The target is Prp, a ribosomal processing cysteine protease from Bacillota. The site lies across loops rich in acidic residues and neighbouring strands that carry a lysine and an arginine.

Target sequence: MTTIIIRKDHEGIYRGFYCMGHAGYAKKRLFGTEPDILCAAISVLVQSTIGSLSQLAGEELKLTQNEETGFIKCDFQDVLQDKSVFLMDSMVFSLQNLSRQYGEQYLQVKIEEV

Starting antibody Fv: VH: QVQLQESGPGLVKPSETLSLTCTVSGFSISRYKLHWVRQAPGKGLEWLGVIFTDGDTDYNTPFTSRLTISVDTSKNQFSLKLSSVTAADTAVYYCARSLRGTFDHWGQGTLVTVSS VL: EIVLTQSPDFQSVTPKEKVTITCRASQSVEKKLHWYQQKPDQSPKLLIKHTIELVSGIPSRFSGSGSGTDFTLTINSLEAEDAATYYCQQGYGPPWTFGQGTKLEIK

Predicted complex (target, then binder):
Amino acid sequence: MTTIIIRKDHEGIYRGFYCMGHAGYAKKRLFGTEPDILCAAISVLVQSTIGSLSQLAGEELKLTQNEETGFIKCDFQDVLQDKSVFLMDSMVFSLQNLSRQYGEQYLQVKIEEV
Amino acid sequence: QVQLQESGPGLVKPSETLSLTCTVSGFSISRYKLHWVRQAPGKGLEWLGVIFTDGDTDYNTPFTSRLTISVDTSKNQFSLKLSSVTAADTAVYYCARSLRGTFDHWGQGTLVTVSS
Amino acid sequence: EIVLTQSPDFQSVTPKEKVTITCRASQSVEKKLHWYQQKPDQSPKLLIKHTIELVSGIPSRFSGSGSGTDFTLTINSLEAEDAATYYCQQGYGPPWTFGQGTKLEIK
Repeated sequence: MTTIIIRKDHEGIYRGFYCMGHAGYAKKRLFGTEPDILCAAISVLVQSTIGSLSQLAGEELKLTQNEETGFIKCDFQDVLQDKSVFLMDSMVFSLQNLSRQYGEQYLQVKIEEV
Repeated sequence: QVQLQESGPGLVKPSETLSLTCTVSGFSISRYKLHWVRQAPGKGLEWLGVIFTDGDTDYNTPFTSRLTISVDTSKNQFSLKLSSVTAADTAVYYCARSLRGTFDHWGQGTLVTVSS
Repeated sequence: EIVLTQSPDFQSVTPKEKVTITCRASQSVEKKLHWYQQKPDQSPKLLIKHTIELVSGIPSRFSGSGSGTDFTLTINSLEAEDAATYYCQQGYGPPWTFGQGTKLEIK
């Protein structure tokens, strides 16, 4: 299961997010394991959003990653501009849709107040 | 009406600790990165260090052993302590706020002279 | 540490002429290069952020260009009030650094 934690302050301002775990959607076959298409979809959404925040919107990000565990933490160093809030809203919207489509046993999106 | 204002003694003796406070208004101090920058008389700008919104600090390499930046959220203030000062630390000291790598608001600056 | 080298160090200029100041970074700072104006006994004032973005309230005769390692501040038709020292600053990451400055004087 993959858990996405969206960090917001008391005023609802995005402060960061982190991802942990693996979706575990891949199925075993007689001659191998199929690729985990949900894990791949989550990874593309998260990485694409991080790239857009940094390279397109110019946001200052602090990233912490562990590739072996699949952990990624993104901390925003500034109050996000409107276009960056839209990028985050888009990522959250897409992740919630994936959670609805594949089931909460594989992907959960939670809001944490910080 | 974002404002930053430096305060502290204008004269410090060699080997003592330079101590400055920056009082801010018009924004929440806990939401912005806060910096100290100095300018020796007739010289350019020198970045000293930053305190991040999570309380972490990062100091320019020559100052890592002498510099402390701290924040008091309840007073809307952050401070500079620079130990073991010499005449080379004589400068105008600025506090500043940053957004996405720019210093968008500066204090007026305060001259600190290190002299016997 | 990213070193920023400005050129020229000093320039004496006639009003209404075009002025160009360059800033070269020792490594790529992408578009995270910013320009400041500092008049005597004043704090620095942000003019241009992110290479090209003119700050609100700054006259349109100021413009910026460049990317990566080579950047330019341009003043199209210099005015007497533009006599000041100009600094570039990189916002790519700590330690945050400034160019050595360019002093403009009026002939």

H: and L: mark the binder's heavy and light chains, and unprefixed residues belong to the target. Numbering is sequential along each chain, not by an antibody scheme. All structures and binding effects here are computed, not measured. Each step is compared with the reference, the best design so far.

## Step 1: CDR-H1 and CDR-H3

Q: Does H:Arg31Tyr + H:Leu99Thr compromise predicted binding?

A: No, it strengthens predicted binding, and both changes enter the reference. H:Arg31 forms salt bridges with Asp9 and Glu11 and rests against Val79. Tyrosine hydrogen-bonds to both acids and lies against Ile13 as well as Val79, plausibly suiting this partly polar, partly greasy patch. The smaller H:Thr99 only grazes Asp78, where leucine packed. Neither change can be credited alone.

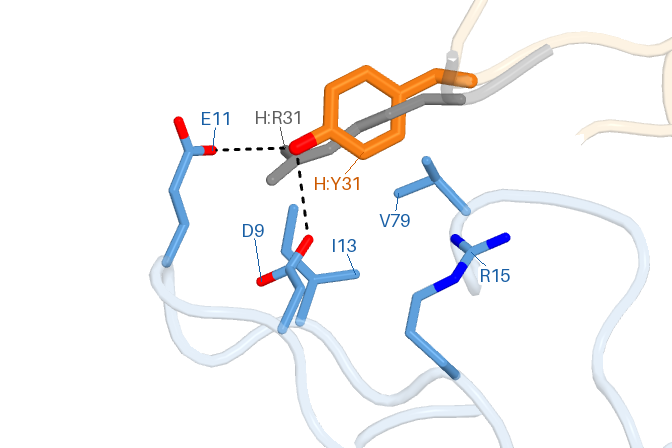
H:Arg31Tyr near Asp9, Glu11, Ile13 and Val79, with the old side chain gray, the new one orange and target residues blue. Dashes in these pictures mark polar contacts in a single prediction; the text goes by what most predictions agree on, which may be fewer bonds.

## Step 2: CDR-H1 and CDR-H2

Q: Is H:Lys33Arg + H:Asp54Thr expected to be affinity-enhancing, affinity-reducing or neutral?

A: Strongly affinity-reducing in the prediction, so the reference stays. H:Lys33 pairs with Glu60 and Asp78 and hydrogen-bonds to the Gln77 backbone, while H:Asp54 has no stable contact. The variant cannot be placed reliably on the target. Arginine keeps the positive charge, and the contacts do not explain the loss.

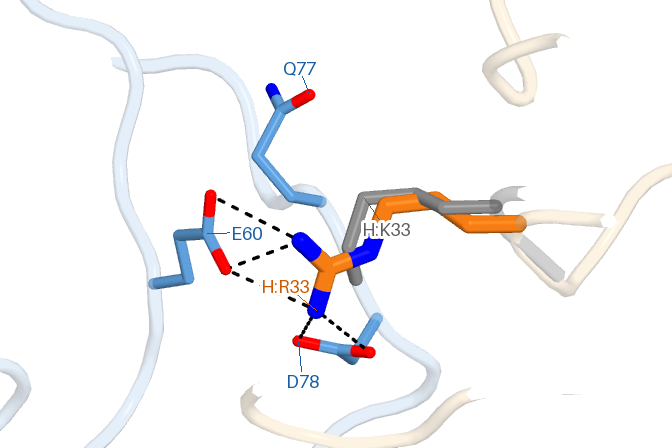
H:Lys33Arg beside Glu60, Gln77 and Asp78.

## Step 3: Two isoleucines in CDR-H1

Q: True or false: relative to the reference, H:Tyr31Ile + H:Lys33Ile would favor binding.

A: False; predicted binding is far worse, with no dependable bound structure. Isoleucine can supply neither the tyrosine's hydrogen bonds nor the lysine's salt bridges. A hydrocarbon facing Glu60 and Asp78 is a plausible cost.

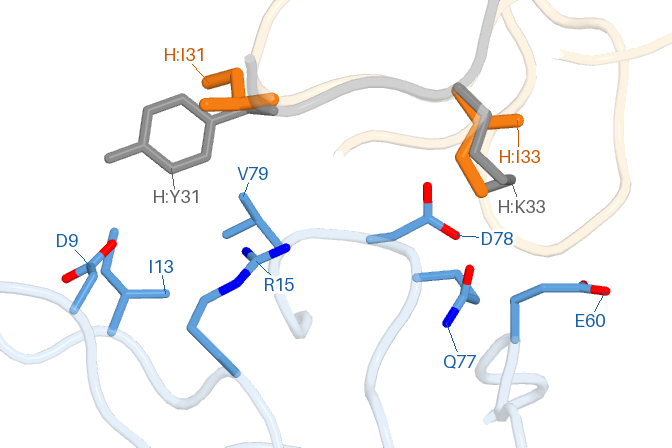
H:Tyr31Ile + H:Lys33Ile with Asp9, Glu60, Asp78 and Val79.

## Step 4: CDR-H2 and CDR-L1

Q: Is the H:Phe52Leu + L:Glu30Arg variant a stronger binder than the reference?

A: No, it is modelled as about equivalent and is not kept. Before and after, H:52 only brushes Gln77 and L:30 only brushes Gln55. Such light contact may be why even a charge reversal matters little.

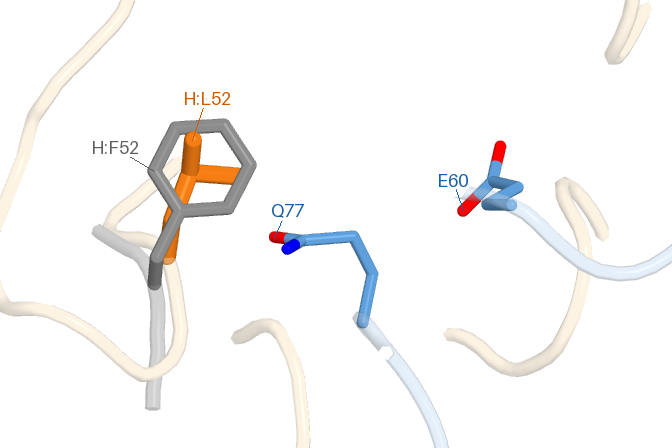
H:Phe52Leu near Glu60 and Gln77.

## Step 5: All three heavy-chain loops

Q: Does H:Tyr31Lys + H:Phe52Tyr + H:Arg100Lys + H:Gly101Asp weaken binding, as my colleague thinks, or not?

A: The prediction agrees with your colleague, by a wide margin. In the reference, H:Arg100 lies along Gly58, Glu59, Asp78 and Gln81, forms a salt bridge with Glu59 and hydrogen-bonds to the Val79 backbone. The H:Gly101 backbone bonds to Glu60. The variant has no trustworthy placement. Lysine lacks arginine's flat, multi-donor tip, and aspartate adds negative charge beside acids; either could contribute.

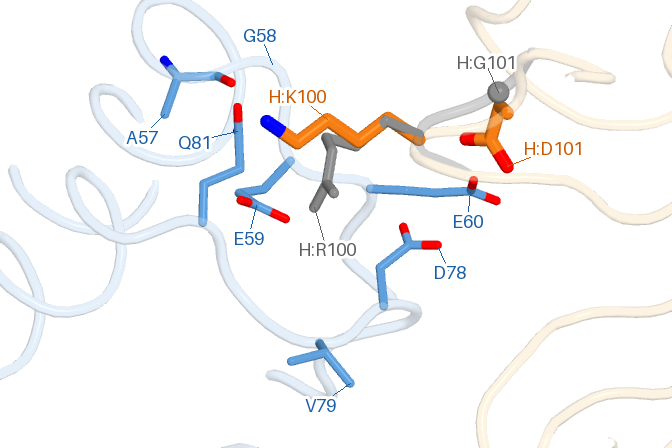
H:Arg100Lys + H:Gly101Asp laid onto the reference pose, near Glu59, Glu60 and Asp78.

## Step 6: CDR-H1 and CDR-H3

Q: Is the H:Tyr31Glu + H:Arg100Asn variant predicted to be the better binder here?

A: No, it is predicted far worse, and its position on the target is uncertain. Glutamate probably repels Asp9 and Glu11, while the short, neutral asparagine cannot replace the salt bridge to Glu59.

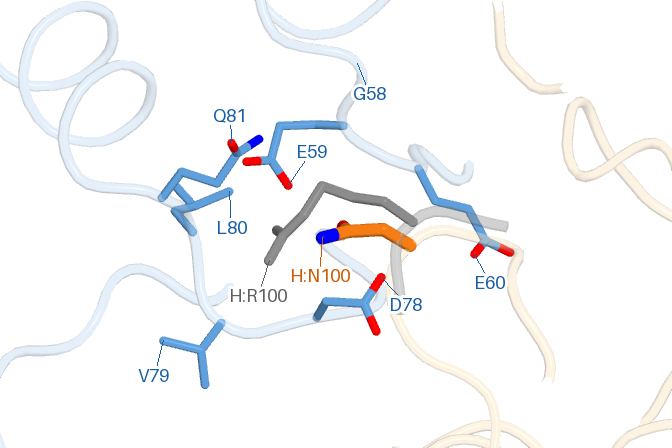
H:Arg100Asn among Gly58, Glu59, Asp78 and Gln81.

## Step 7: CDR-H1 and CDR-H2

Q: Tell me if H:Lys33His + H:Phe52Leu compromises binding.

A: Yes, predicted binding suffers greatly, and no reliable complex emerges. Since H:Phe52Leu is tolerated in step 4, suspicion falls on the histidine. Shorter than lysine and mostly uncharged, it is probably a poor partner for Glu60 and Asp78.

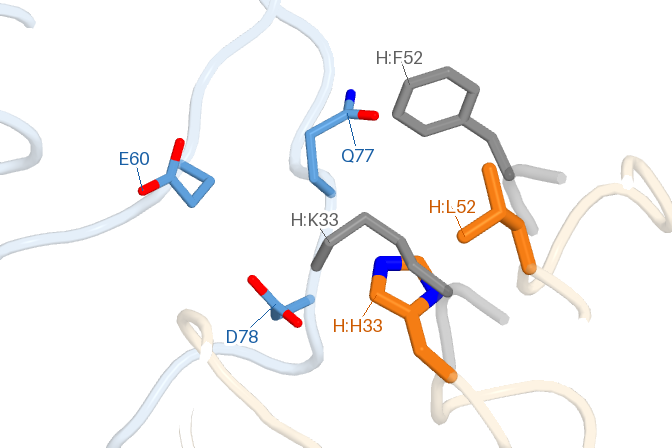
H:Lys33His + H:Phe52Leu beside Glu60, Gln77 and Asp78.

## Step 8: CDR-H2 and CDR-L1

Q: How would you classify H:Asp56Ile + L:Lys32Asp: affinity-enhancing, affinity-reducing or neutral?

A: It is computed to reduce affinity. Isoleucine gives up the salt bridge from H:Asp56 to Lys62, and L:Asp32 loses the lysine's faint contact with Ser54 and Glu59. Both changes remove a charge that complements the target, so either may matter.

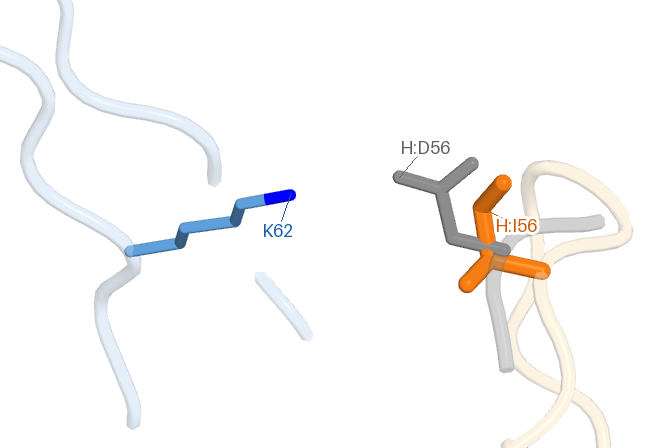
H:Asp56Ile next to Lys62.

## Step 9: CDR-H1 and CDR-H3

Q: True or false: H:Tyr31Ile + H:Gly101Asn would improve on the reference's binding.

A: False; predicted binding is about the same, and the reference stays. H:Ile31 keeps the Val79 contact but loses Ile13 and the bonds to Asp9 and Glu11. H:Asn101 loses the backbone bond to Glu60. New packing of H:Tyr32 against Val79 and H:Thr99 against Asp78 may compensate. This tolerance suggests that H:Lys33Ile is the main problem in step 3.

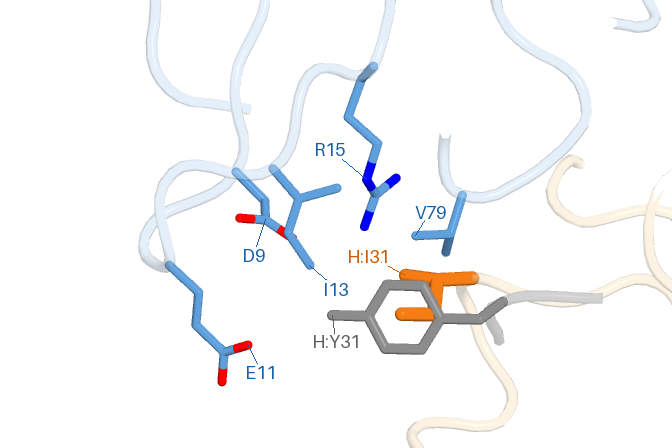
H:Tyr31Ile near Asp9, Glu11, Ile13 and Val79.

## Step 10: All three heavy-chain loops

Q: Does H:Tyr31Glu + H:Phe52Tyr + H:Thr53Ile + H:Arg100Gly make a stronger binder than the reference?

A: No, it is modelled as much weaker, without a credible bound arrangement. Isoleucine lacks the hydroxyl of H:Thr53, which hydrogen-bonds to Arg15. Glycine removes the whole H:Arg100 side chain, and glutamate again brings an acid toward acids. Any of these could contribute.

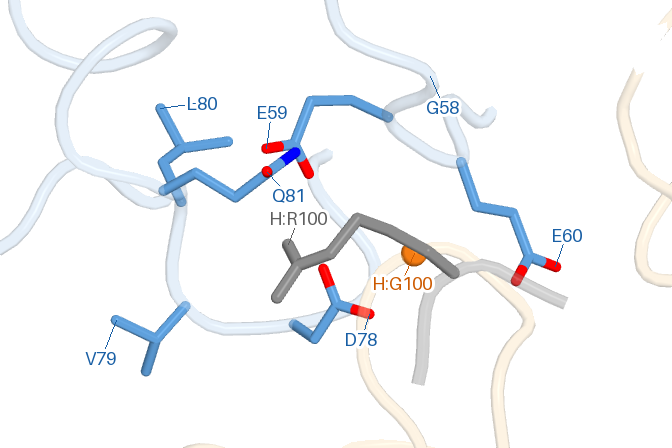
H:Arg100Gly with Gly58, Glu59, Asp78 and Gln81.

## Step 11: Four larger side chains

Q: My colleague expects H:Tyr31Trp + H:Asp56Arg + H:Ser98Arg + H:Thr99Ile to bind more poorly than the reference. What is your opinion?

A: It is indeed predicted to bind far more poorly, and its contacts cannot be assigned. Arginine at H:56 would meet Lys62 with like charge instead of a salt bridge. H:Ser98 and H:Thr99 in CDR-H3 only skim Asp78, but extra bulk there or at H:31 might crowd the loops.

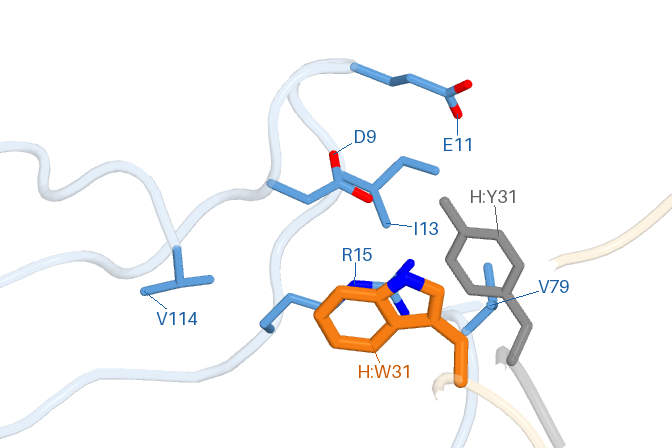
H:Tyr31Trp near Asp9, Ile13, Arg15 and Val79.

## Step 12: CDR-H2 and CDR-H3

Q: Is H:Phe52Ser + H:Thr53Tyr + H:Asp56Lys + H:Arg100Leu predicted to give the better binder?

A: No, the predicted binder is far worse and finds no convincing fit. Leucine offers packing but cannot pair with Glu59 as arginine does, and lysine at H:56 probably repels Lys62. The bond from H:53 to Arg15 is also at risk.

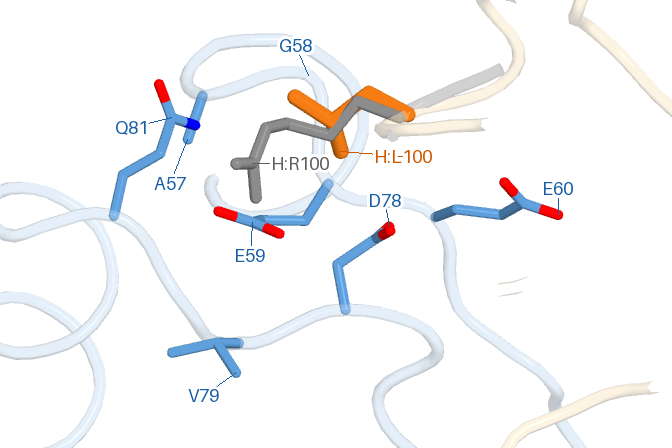
H:Arg100Leu laid onto the reference pose, near Glu59, Asp78 and Gln81.

## Step 13: CDR-H2 and CDR-H3

Q: Does H:Asp56Ile + H:Arg100Gly compromise binding?

A: Yes, severely in the prediction, leaving no well-defined complex. Neither salt bridge, to Lys62 or to Glu59, can form. H:Asp56Ile accompanies a milder loss in step 8, which suggests that removing the arginine adds substantial harm.

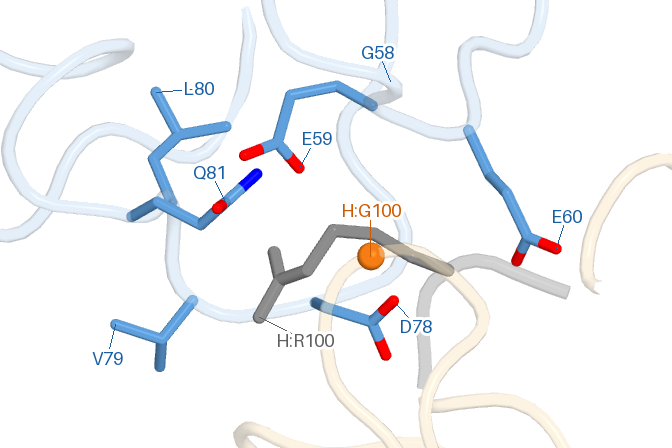
H:Arg100Gly beside Glu59, Asp78, Val79 and Gln81.

## Step 14: CDR-H2 and CDR-L1

Q: Does H:Thr53Pro + L:Lys32Tyr enhance affinity, reduce it or leave it alone?

A: It reduces predicted affinity. Proline loses the threonine's hydrogen bond to Arg15 and merely grazes Gln77. L:Tyr32 still brushes Ser54 but no longer Glu59. The missing bond, a stiffer loop or the lost positive charge could be responsible.

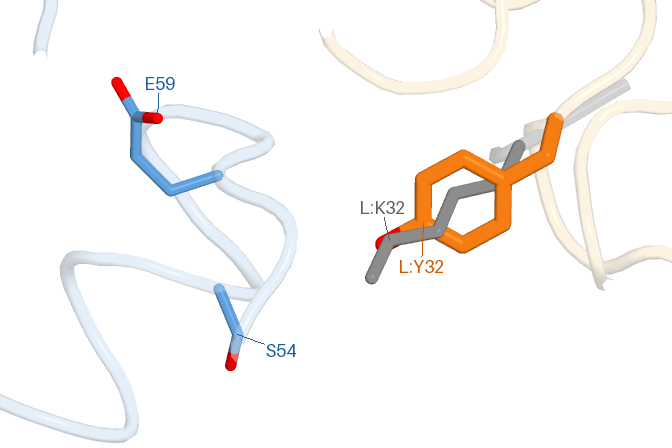
L:Lys32Tyr near Ser54 and Glu59.

## Step 15: Two changes in CDR-H2

Q: True or false: relative to the reference, H:Phe52Asp + H:Asp54Thr would favor binding.

A: True; predicted binding is far better, and both changes enter the reference. Two nearly idle positions now engage Lys62: H:Asp52 forms a salt bridge, while H:Thr54 hydrogen-bonds to it and packs against it and Asp75. H:Tyr31 and H:Tyr32 gain contacts with Asp78, although H:Lys33 loses its salt bridge there.

Moving the acid from H:54 to H:52 may bring it toward Lys62 and away from Asp75. H:Asp54Thr also appears in the heavy loss of step 2, so its companions evidently matter.

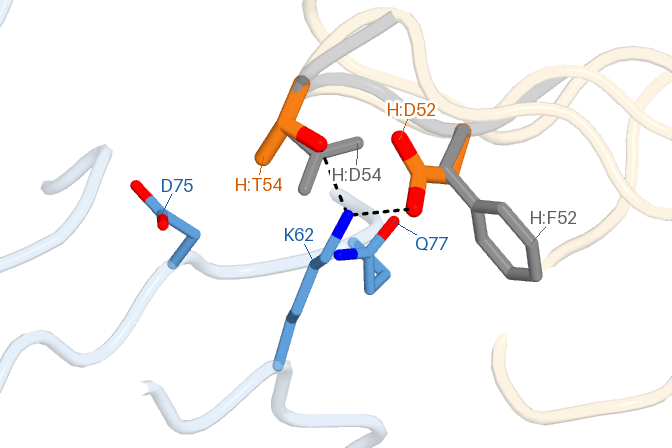
H:Phe52Asp + H:Asp54Thr with Lys62, Asp75 and Gln77, the old binder laid onto the new pose.

## Step 16: CDR-H1 and CDR-H2

Q: Is the H:Ser30Gln + H:Tyr32Met + H:Thr53Gln + H:Thr54Lys variant a stronger binder than the reference?

A: No, it is computed to be much weaker, and the binder shifts. In the reference, H:Thr53 hydrogen-bonds to Gln77 and the Phe76 backbone; glutamine reaches only the Gln77 backbone. H:Met32 loses the ring's packing against Asp78 and Val79, and H:Gln30 loses a light touch on Arg15. H:Lys54 leaves Lys62 and Asp75, perhaps repelled by the target's lysine.

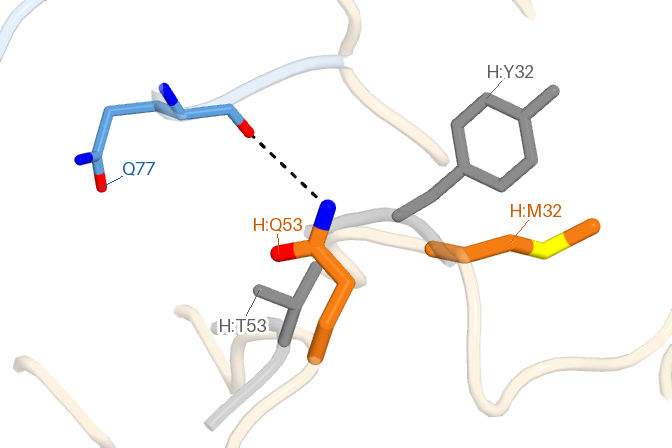
H:Thr53Gln + H:Tyr32Met with Gln77, the old binder laid onto the new pose.

## Step 17: CDR-H1 and CDR-L3

Q: Does H:Ile29Val + H:Ser30Thr + H:Lys33Arg + L:Pro95Leu weaken binding, as my colleague thinks, or not?

A: No, predicted binding is stronger, and all four changes are kept. H:Thr30 bonds through its backbone to Arg15, which serine only brushed. H:Arg33 retains the Glu60 salt bridge and Gln77 packing, and trades a backbone bond with Gln77 for packing against Glu60. H:29 and L:95 make no stable contact before or after.

Elsewhere, H:Asp52 gains a hydrogen bond to Gln77 and L:Lys32 pairs with Glu60, while some Asp78 contacts go. Both changes from step 2 are now present, possibly accommodated by H:Asp52, though no variant isolates this.

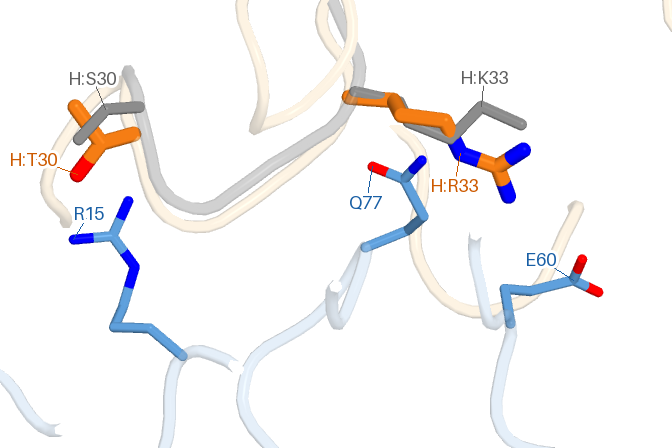
H:Lys33Arg + H:Ser30Thr near Arg15, Glu60 and Gln77.

## Step 18: All three heavy-chain loops

Q: Is the H:Tyr32Met + H:Asp56Trp + H:Thr99Tyr + H:Gly101His variant predicted to be the better binder here?

A: No, it is predicted far worse, with no reliable bound structure. It removes the ring lying against Asp78 and Val79 and an acid paired with Lys62. Large rings at H:99 and H:101, where small residues skim Asp78 and Glu60, may also crowd the interface.

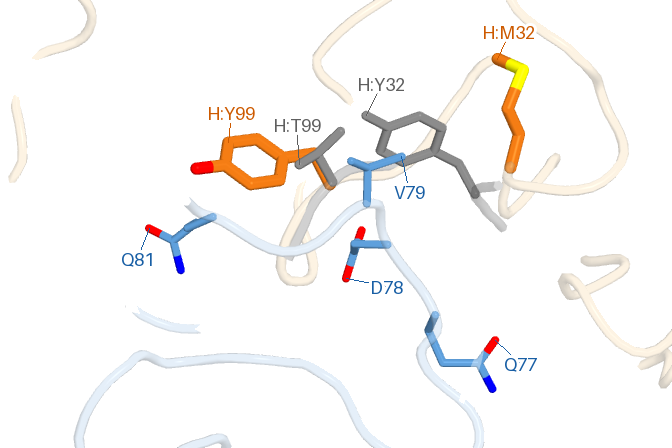
H:Thr99Tyr + H:Tyr32Met laid onto the reference pose, near Asp78, Val79 and Gln81.

## What this target wants

The best design is that of step 17, which also carries the changes from steps 1 and 15. It is predicted to bind far better than the start, with a confidently modelled interface.

Final design: VH: QVQLQESGPGLVKPSETLSLTCTVSGFSVTYYRLHWVRQAPGKGLEWLGVIDTTGDTDYNTPFTSRLTISVDTSKNQFSLKLSSVTAADTAVYYCARSTRGTFDHWGQGTLVTVSS VL: EIVLTQSPDFQSVTPKEKVTITCRASQSVEKKLHWYQQKPDQSPKLLIKHTIELVSGIPSRFSGSGSGTDFTLTINSLEAEDAATYYCQQGYGPLWTFGQGTKLEIK

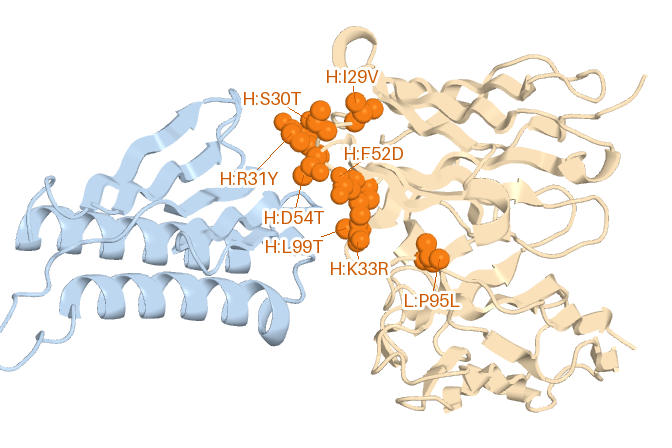
The final complex, with the target pale blue, the binder pale orange and side chains that differ from the start as orange spheres.

The predictions favor positive charge facing the acidic loop: H:Arg100 at Glu59, and lysine or, in a suitable setting, arginine at H:33 joining L:Lys32 at Glu60. On the strand side they favor short acids and small hydroxyl residues, with H:Asp52, H:Asp56 and H:Thr54 around Lys62, and H:Thr53 bonding to Phe76 and Gln77. Around Val79 they favor packing from H:Tyr32 and H:Tyr31, though isoleucine appears tolerable at H:31.

They disfavor variants that replace H:Arg100, even with lysine, remove the charge at H:33, H:56 or L:32, put an acid at H:31, or bring positive charge toward Lys62. Because every step combines changes, these preferences remain inferences, and a change that fails with one partner may succeed with others.